Antibody variants against a bacterial TUDOR domain protein

An aspartate on a loop, surrounded by other acidic residues, was the most distinctive feature of this binding site. It belonged to a bacterial target, the hypervirulence associated protein TUDOR domain-containing protein, and the binder was an antibody Fv. All structures and outcomes here were computed, so experiments might show something different.

Target sequence: MAQKFQKNQYVRWNYGSGTAKGQIKESYKQKVTKTIKGNEVTRNASDDEPAYLIEQEDGDEVLKSESELSDA

Starting design: VH: EVQLVQSGAEVKKPGASVKVSCKASGYTYTSGLFHWVRQAPGQGLEWIGGINVYKRKTYYRRKFQGRVTMTADTSTSTVYMELSSLRSEDTAVYYCARKGRPGRDIPHETWYWGQGTLVTVSS VL: DVQVTQSPSSLSASVGDRVTITCRSSQSLQIGSGFNLLSWYLHKPGKAPQLLIYDASTRASGVPDRFSGSGSGTDFTLTISSLQPEDFATYYCLQLIRKRLTFGQGTKVEIK

Structure prediction before any mutation:
Amino acid sequence: MAQKFQKNQYVRWNYGSGTAKGQIKESYKQKVTKTIKGNEVTRNASDDEPAYLIEQEDGDEVLKSESELSDA
Amino acid sequence: EVQLVQSGAEVKKPGASVKVSCKASGYTYTSGLFHWVRQAPGQGLEWIGGINVYKRKTYYRRKFQGRVTMTADTSTSTVYMELSSLRSEDTAVYYCARKGRPGRDIPHETWYWGQGTLVTVSS
Amino acid sequence: DVQVTQSPSSLSASVGDRVTITCRSSQSLQIGSGFNLLSWYLHKPGKAPQLLIYDASTRASGVPDRFSGSGSGTDFTLTISSLQPEDFATYYCLQLIRKRLTFGQGTKVEIK
């Protein structure tokens, strides 16, 4: 079945009391580890809980699970 | 905490080039998008372009394409903007600026600005 | 490139006046179902620009209630409900989309 978010779609996620946003660049349905700005970030992705590489408007990337994300 | 320190004022003749530096401190890692913005006397702010140091990508306003080159030296946490074929209308204060805190996925509402570099182009 | 146009280019007002500045974009700044990638900044000579409003209508931390933003798509408004002496400055709308930063021409607000 289709994953919730598609490439180039804008999504948002919460941190504390604030919100960040970015565009989907890649998706993963298996455990994924990415080196992001010199640090390893891991998500235990699956078919039921995909992970996404997201690019913010300044070009910085984050790796987030589907449950951490909403439509922008 | 983050400081952007720019190189000093320059006086140039028409047709020359100028290279302005912007050193980031407070963090040793230059990530995210560093912008270059200028303000000519009596004018508004004008975006020139930007560089994402980590991804090694540049973005230039079309007006400056072909005359501007942006580079970075990660070992010194310094970004550079070089503008060639200078004209009198390039006289301005040139700023480097960036949003957000390096290396974090928190919102990037905070801006950090360099102190500005006056570039004067006169015959 | 996306173009962003402000009006007016300048205005004179008295303390207590309501001030309205508009910003129009050549392309929609709306993303997804509700975000609009437009910010408002205040700039005084010799100081760094100060963020007032982001995402079209969200006040930045520490910004007084008299500042509000509205609009969506291509048309946006900054309103100062009661102008204070410290509010004379040049105001810019700007957007950051596809790694490109675009400023409006600026609106200089002068105290009579």
């Amino acid at each position: 079945m289709a994953q919730k978010f598609q490439k180039n779609q804008y999504v948002r996620w919460n941190y504390g009391s604030g919100t960040a946003k970015g565009q989907i660049k890649e998706s993963y349905k298996q455990k994924v580890t990415k080196t992001i700005k010199g640090n390893e970030v891991t998500r235990n992705a699956s078919d039921d809980e995909p992970a996404y590489l997201i690019e913010q408007e300044d070009g910085d990337e984050v790796l987030k699970s589907e449950s951490e994300l909403s439509d922008a | 905490e983050v400081q952007l320190v720019q190189s000093g004022a320059e006086v140039k003749k028409p047709g020359a080039s100028v290279k302005v530096s912007c050193k980031a401190s407070g963090y040793t890692y230059t990530s995210g998008l560093f912008h270059w913005v200028r303000q000519a006397p009596g004018q508004g702010l004008e975006w020139i372009g930007g560089i994402n140091v980590y991804k090694r990508k540049t973005y230039y306003r079309r007006k400056f394409q072909g005359r501007v080159t942006m580079t970075a030296d990660t070992s010194t946490s310094t970004v550079y903007m070089e503008l060639s074929s200078l004209r009198s209308e390039d006289t301005a204060v040139y700023y480097c600026a960036r949003k957000g805190r390096p290396g974090r996925d928190i919102p990037h509402e905070t801006w950090y600005w360099g102190q500005g570099t006056l570039v004067t182009v006169s015959s | 490139d996306v173009q962003v146009t402000q009006s007016p280019s300048s205005l004179s007002a008295s303390v207590g006046d309501r001030v309205t500045i508009t910003c129009r974009s050549s392309q929609s700044l709306q993303i997804g179902s509700g975000f609009n990638l437009l910010s408002w900044y205040l700039h005084k000579p010799g100081k760094a620009p100060q963020l007032l409003i982001y995402d079209a209508s969200t006040r930045a931390s520490g910004v007084p209630d008299r500042f509000s933003g509205s609009g969506s798509g291509t048309d946006f408004t900054l309103t100062i409900s009661s102008l204070q002496p410290e509010d004379f400055a040049t105001y810019y709308c700007l957007q950051l989309i596809r790694k490109r930063l675009t400023f409006g021409q600026g609106t200089k607000v002068e105290i009579k």

Numbering runs sequentially along each chain, without an antibody numbering scheme. Binder residues carry VH or VL, and unprefixed residues are the target's.

That aspartate, D58, lay in an acidic stretch from E55 to E61. Initially, VH L33 rested against it, VH N52 hydrogen-bonded to its backbone, and VH K55 formed salt bridges with E55 and E61. The first VL loop covered Y10, R12, K21 and A72. Each candidate was made from, and compared with, the best design so far, called the parent sequence.

The first candidate combined VH L33I with VL L96I and was predicted to bind about as well as the parent sequence, which was kept. VH I33 stayed against D58 and added a backbone hydrogen bond to it, while VL I96 only grazed E57, where leucine had packed. VH Y54 also lost its bond to the K37 backbone. These small gains and losses may have cancelled.

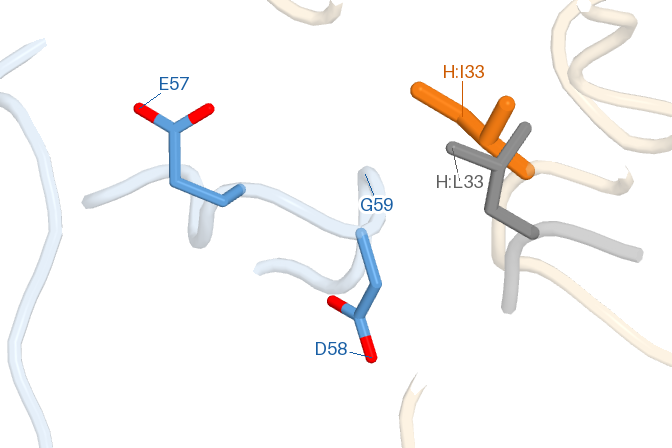
VH L33I beside E57, D58 and G59, with the old side chain gray, the new one orange and target residues blue. Dashes in these pictures mark polar contacts in a single prediction; the text goes by what most predictions agree on, which may be fewer bonds.

With VH S31R and VH K99D, predicted binding was worse. VH S31 had brushed K37 and D60, and VH K99 had no consistent partner. The candidate could not be placed reliably on the target. Arginine near K37, or aspartate facing an acidic surface, could each have caused repulsion.

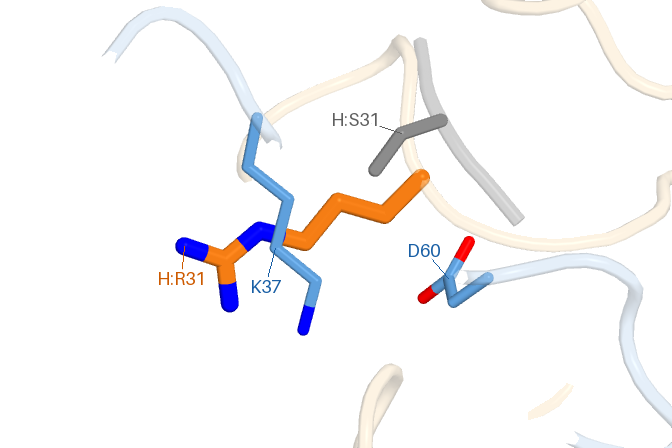
VH S31R with target K37 and D60.

VH N52D together with VL I31N was predicted to bind worse. The original residues had bonded to the D58 backbone and leaned on Y10, respectively, and their replacements' contacts were uncertain. Plausibly, a carboxylate was unwelcome beside the acidic loop, or polar asparagine covered the tyrosine ring less well than isoleucine.

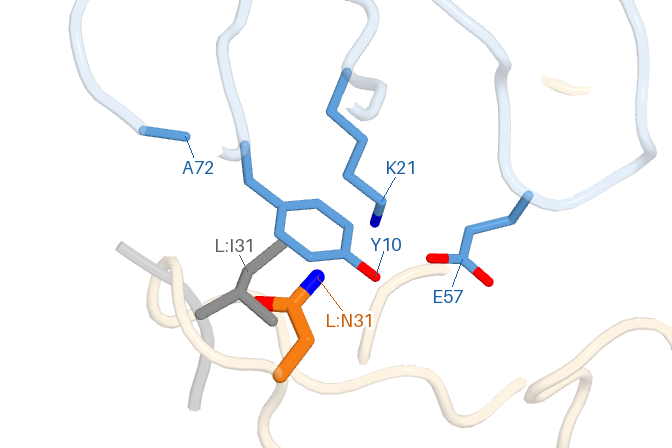
VL I31N with target Y10, K21, E57 and A72.

The single mutation VH G32S, in CDR-H1, was predicted to bind better and entered the parent sequence. Glycine had bonded to D60 through its backbone, and serine kept that bond while adding one from its hydroxyl. Nearby, VH T30 gained a hydrogen bond to K37 and VH S31 to D58, while VL K99 exchanged packing against E55 for a backbone bond to E57. A small donor apparently suited the D60 carboxylate and helped settle the surrounding loop.

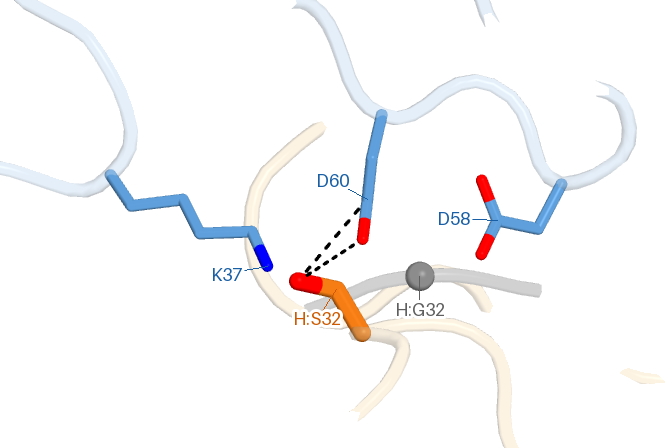
VH G32S with target K37, D58 and D60.

VH P107T, in CDR-H3, left predicted binding essentially unchanged and was not retained. Proline and threonine both only skimmed S17 and G18, so there was probably little to gain or lose.

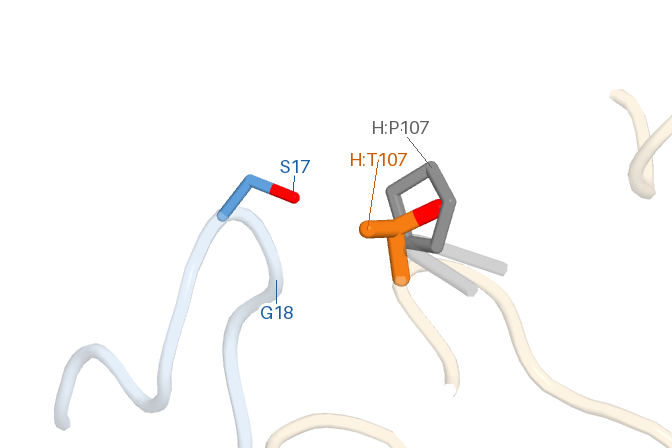
VH P107T with target S17 and G18.

A candidate carrying VH S32N and VL L96F was predicted to bind far worse. The serine had bonded to D60 and the leucine had lain against E57, but no dependable arrangement emerged for the mutant. Both replacements were larger, and either might have crowded the acidic stretch.

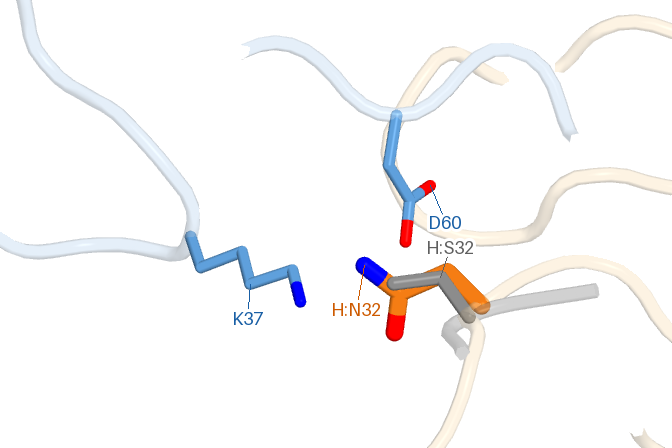
VH S32N with target K37 and D60.

Pairing VH S32N with VH Y54D made predicted binding much worse. Besides altering the partner of D60, this removed a CDR-H2 tyrosine that had covered I36 and K37 and bonded to the K37 backbone. The new contacts could not be established. Aspartate might attract a lysine, but it offers little of a ring's packing surface.

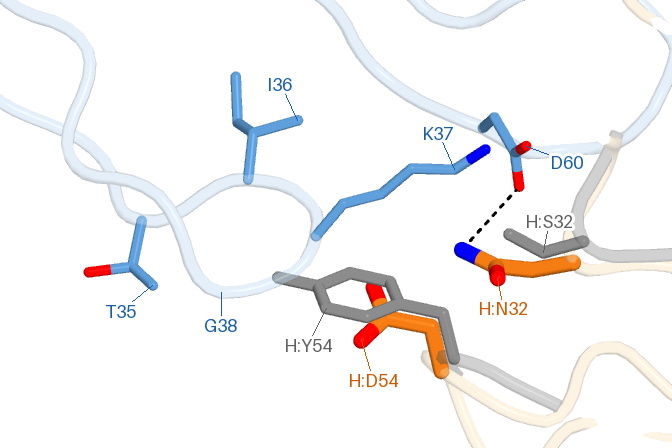
VH S32N and VH Y54D with target I36, K37 and D60.

VL F35V alone was predicted to bind worse. The CDR-L1 phenylalanine had spanned R12, K21 and A72, whereas valine reached only K21. VL S33 lost its bond to A72, VL L37 its contact with K21, and VH K55 its bond to G59, although VH Y54 gained contact with E61. A broad ring probably fitted the long arginine and lysine side chains better than a short, branched group.

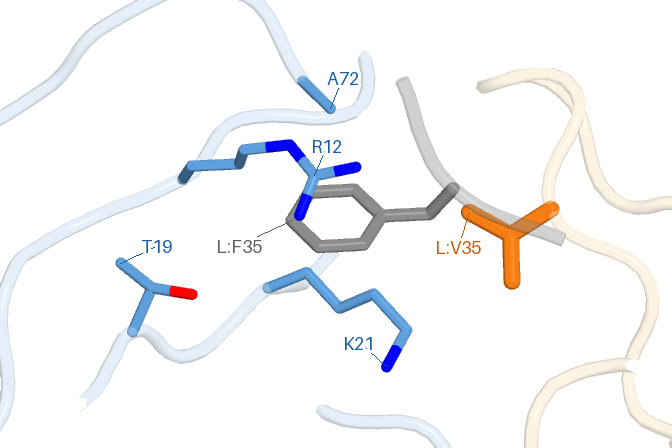
VL F35V with target R12, T19, K21 and A72.

When VH Y54N accompanied VL F35V, the candidate was predicted to bind far worse. The rings over I36 and K37 and over R12, K21 and A72 were both gone, and the modelled complex was unreliable. The drop exceeded that for VL F35V alone, suggesting that the tyrosine mattered too, at least without the phenylalanine.

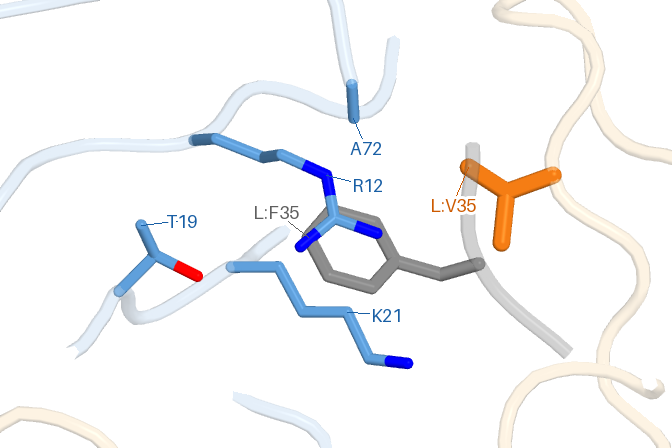
VL F35V beside target R12, K21 and A72.

VH R101K plus VL R98K made no appreciable difference to predicted binding, and the parent sequence stood. VH R101 had formed salt bridges with E57, D58 and D60. Lysine kept those to D58 and D60 and bonded to Q56, but still put positive charge near K37. VL K98 gained a backbone bond to E57, which arginine had only brushed, while VH K99 lost its salt bridge there. These conservative swaps seemed mainly to redistribute contacts.

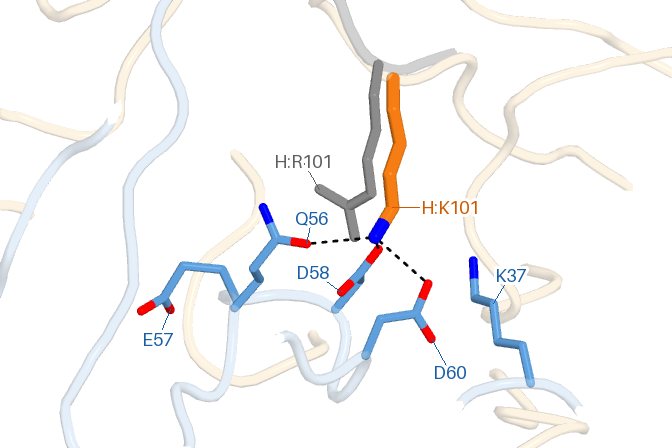
VH R101K with target K37, Q56, E57, D58 and D60.

The combination of VH R101Y and VL G34W was predicted to bind better, and both were carried forward. Tyrosine gave up arginine's salt bridges but lay against Q56, D58 and D60, hydrogen-bonding to the aspartates without placing a like charge beside K37. Tryptophan covered R12 and A72, where glycine had scarcely reached A72. Relieved repulsion, added aromatic surface or both may have outweighed the losses, which included the bond from VL S33 to A72. Neither mutation was tested alone.

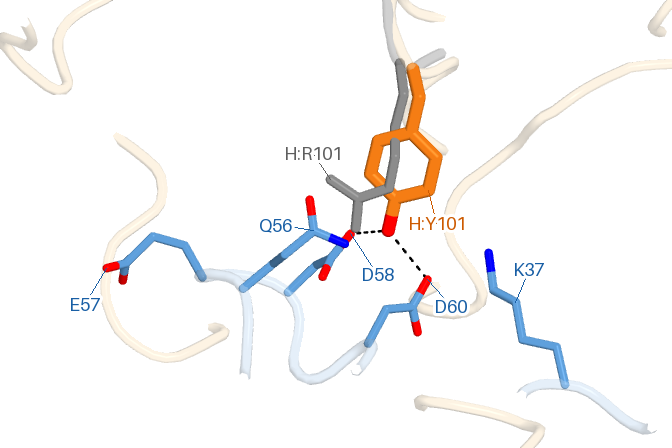
VH R101Y with target K37, Q56, E57, D58 and D60.

On this parent sequence, VH S32N by itself was predicted to bind worse. Asparagine preserved serine's backbone and side-chain bonds to D60 and added packing, so the contacts did not explain the decline. The larger amide may have fitted less comfortably.

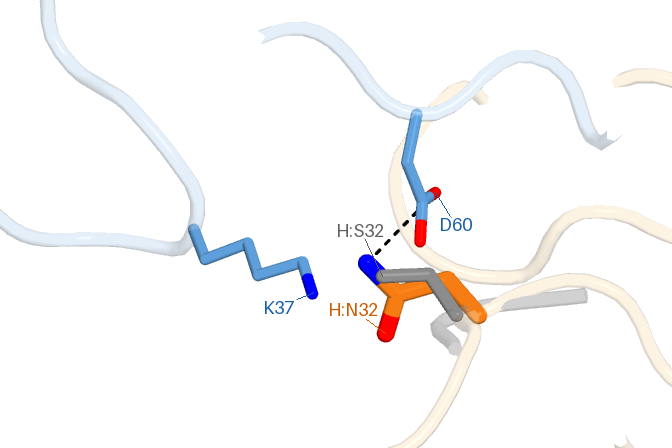
VH S32N beside target K37 and D60.

For VH S31K with VH L33Y, predicted binding was far worse. Lysine traded serine's hydrogen bond to D58 for contact with K37, while tyrosine rested against D58 as leucine had. VH S32 lost its bonds to D60 and VH T30 its bond to K37, despite gains in CDR-H3. Extra bulk at either position may have displaced CDR-H1.

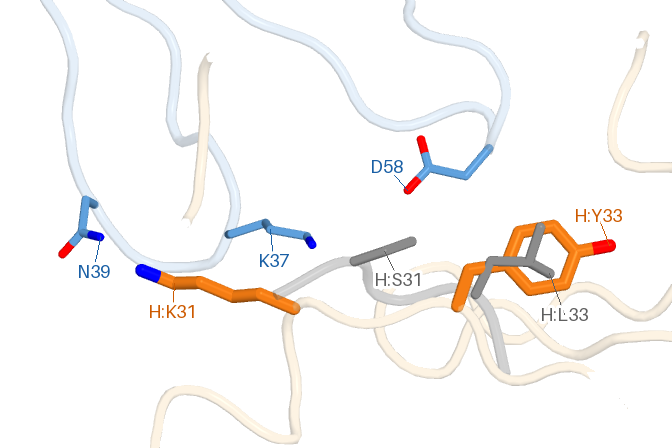
VH S31K and VH L33Y with target K37, N39 and D58, the old binder overlaid on the new pose.

VH S32T and VH Y101H together were predicted to bind much worse. Threonine retained the bonds to D60 and pressed against K37 and D60. Histidine, however, made only glancing contact where tyrosine had packed and bonded, and VH S31 and VH N52 lost their bonds to the acidic stretch. The shorter aromatic side chain, threonine's extra methyl group or both could have been responsible.

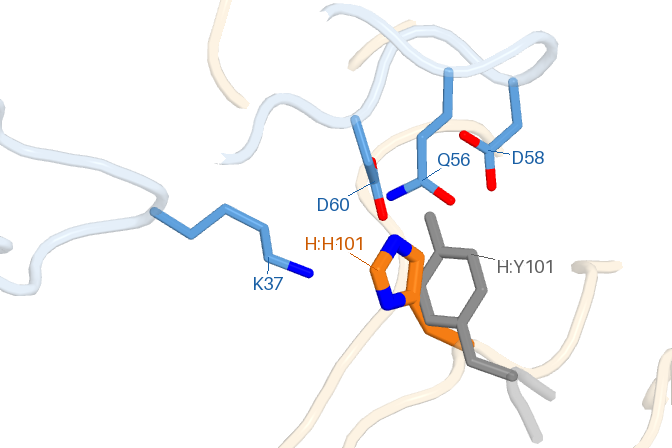
VH Y101H with target K37, Q56, D58 and D60.

Introducing VH G103S and VH R104P gave a candidate predicted to bind better, which became the parent sequence. Serine, like glycine, hardly met Y15, but proline settled against that ring, whereas arginine had lacked a stable partner. VH K99 regained its salt bridge to E57, and VH Y101 shifted contact from D58 to E57. Proline packs well against aromatic rings and may have stiffened CDR-H3, though its contribution could not be separated from serine's.

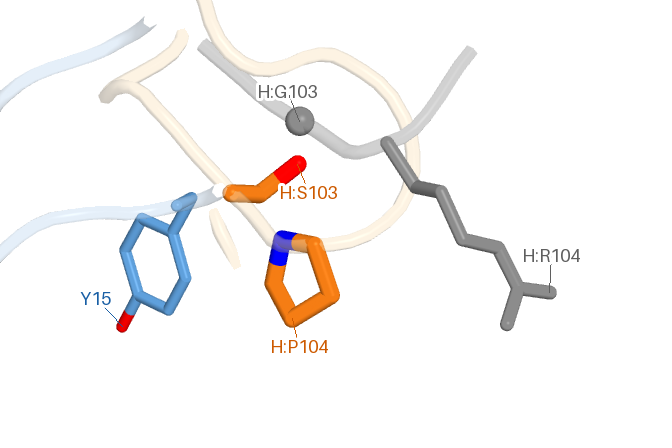
VH G103S and VH R104P with target Y15.

The candidate with VH P102T and VH P107L was predicted to bind worse. Threonine lost proline's contacts with T19 and A20, and leucine lay against Q56 and D58, whereas VH P107 had by then rested on Y15. VH K99 also lost its salt bridges to E57 and D58. CDR-H3 seemed to have rearranged, but the earlier tolerance of VH P107T cautioned against treating both prolines as essential.

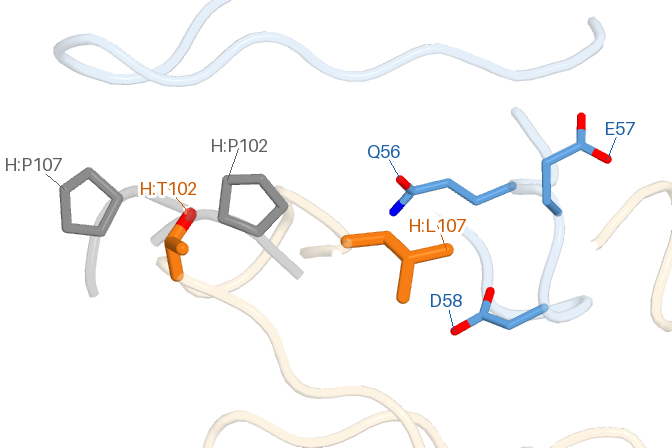
VH P102T and VH P107L with target Q56, E57 and D58, the old binder overlaid on the new pose.

The best design overall carried VH G32S, VH R101Y, VH G103S, VH R104P and VL G34W. It was predicted to bind far better than the starting design, with a confidently modelled interface.

Final design: VH: EVQLVQSGAEVKKPGASVKVSCKASGYTYTSSLFHWVRQAPGQGLEWIGGINVYKRKTYYRRKFQGRVTMTADTSTSTVYMELSSLRSEDTAVYYCARKGYPSPDIPHETWYWGQGTLVTVSS VL: DVQVTQSPSSLSASVGDRVTITCRSSQSLQIGSWFNLLSWYLHKPGKAPQLLIYDASTRASGVPDRFSGSGSGTDFTLTISSLQPEDFATYYCLQLIRKRLTFGQGTKVEIK

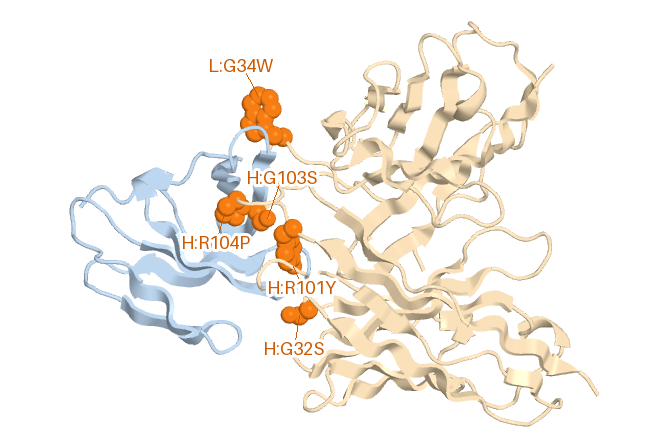
The final complex, with the target pale blue, the binder pale orange and side chains that differ from the start as orange spheres.

Around the target's acidic stretch, the predictions favored compact hydrogen-bond donors: serine at VH 32 most directly, along with VH S31 and VH N52. In the best model, VH L33 and VL L96 supplied aliphatic packing, VH K55 and VH K99 supplied positive charge, and VH Y101 bonded to D60 while remaining neutral near K37.

On the flanks, the predictions favored rings: VL F35 across R12 and K21, VH Y54 against K37 and, on evidence from paired mutations, VL W34 against A72 and CDR-H3 prolines against Y15, T19 and A20. They argued against asparagine at VH 32 and against shrinking VL F35 to valine. Less directly, they discouraged added bulk in CDR-H1 and new negative charge facing the acidic loop.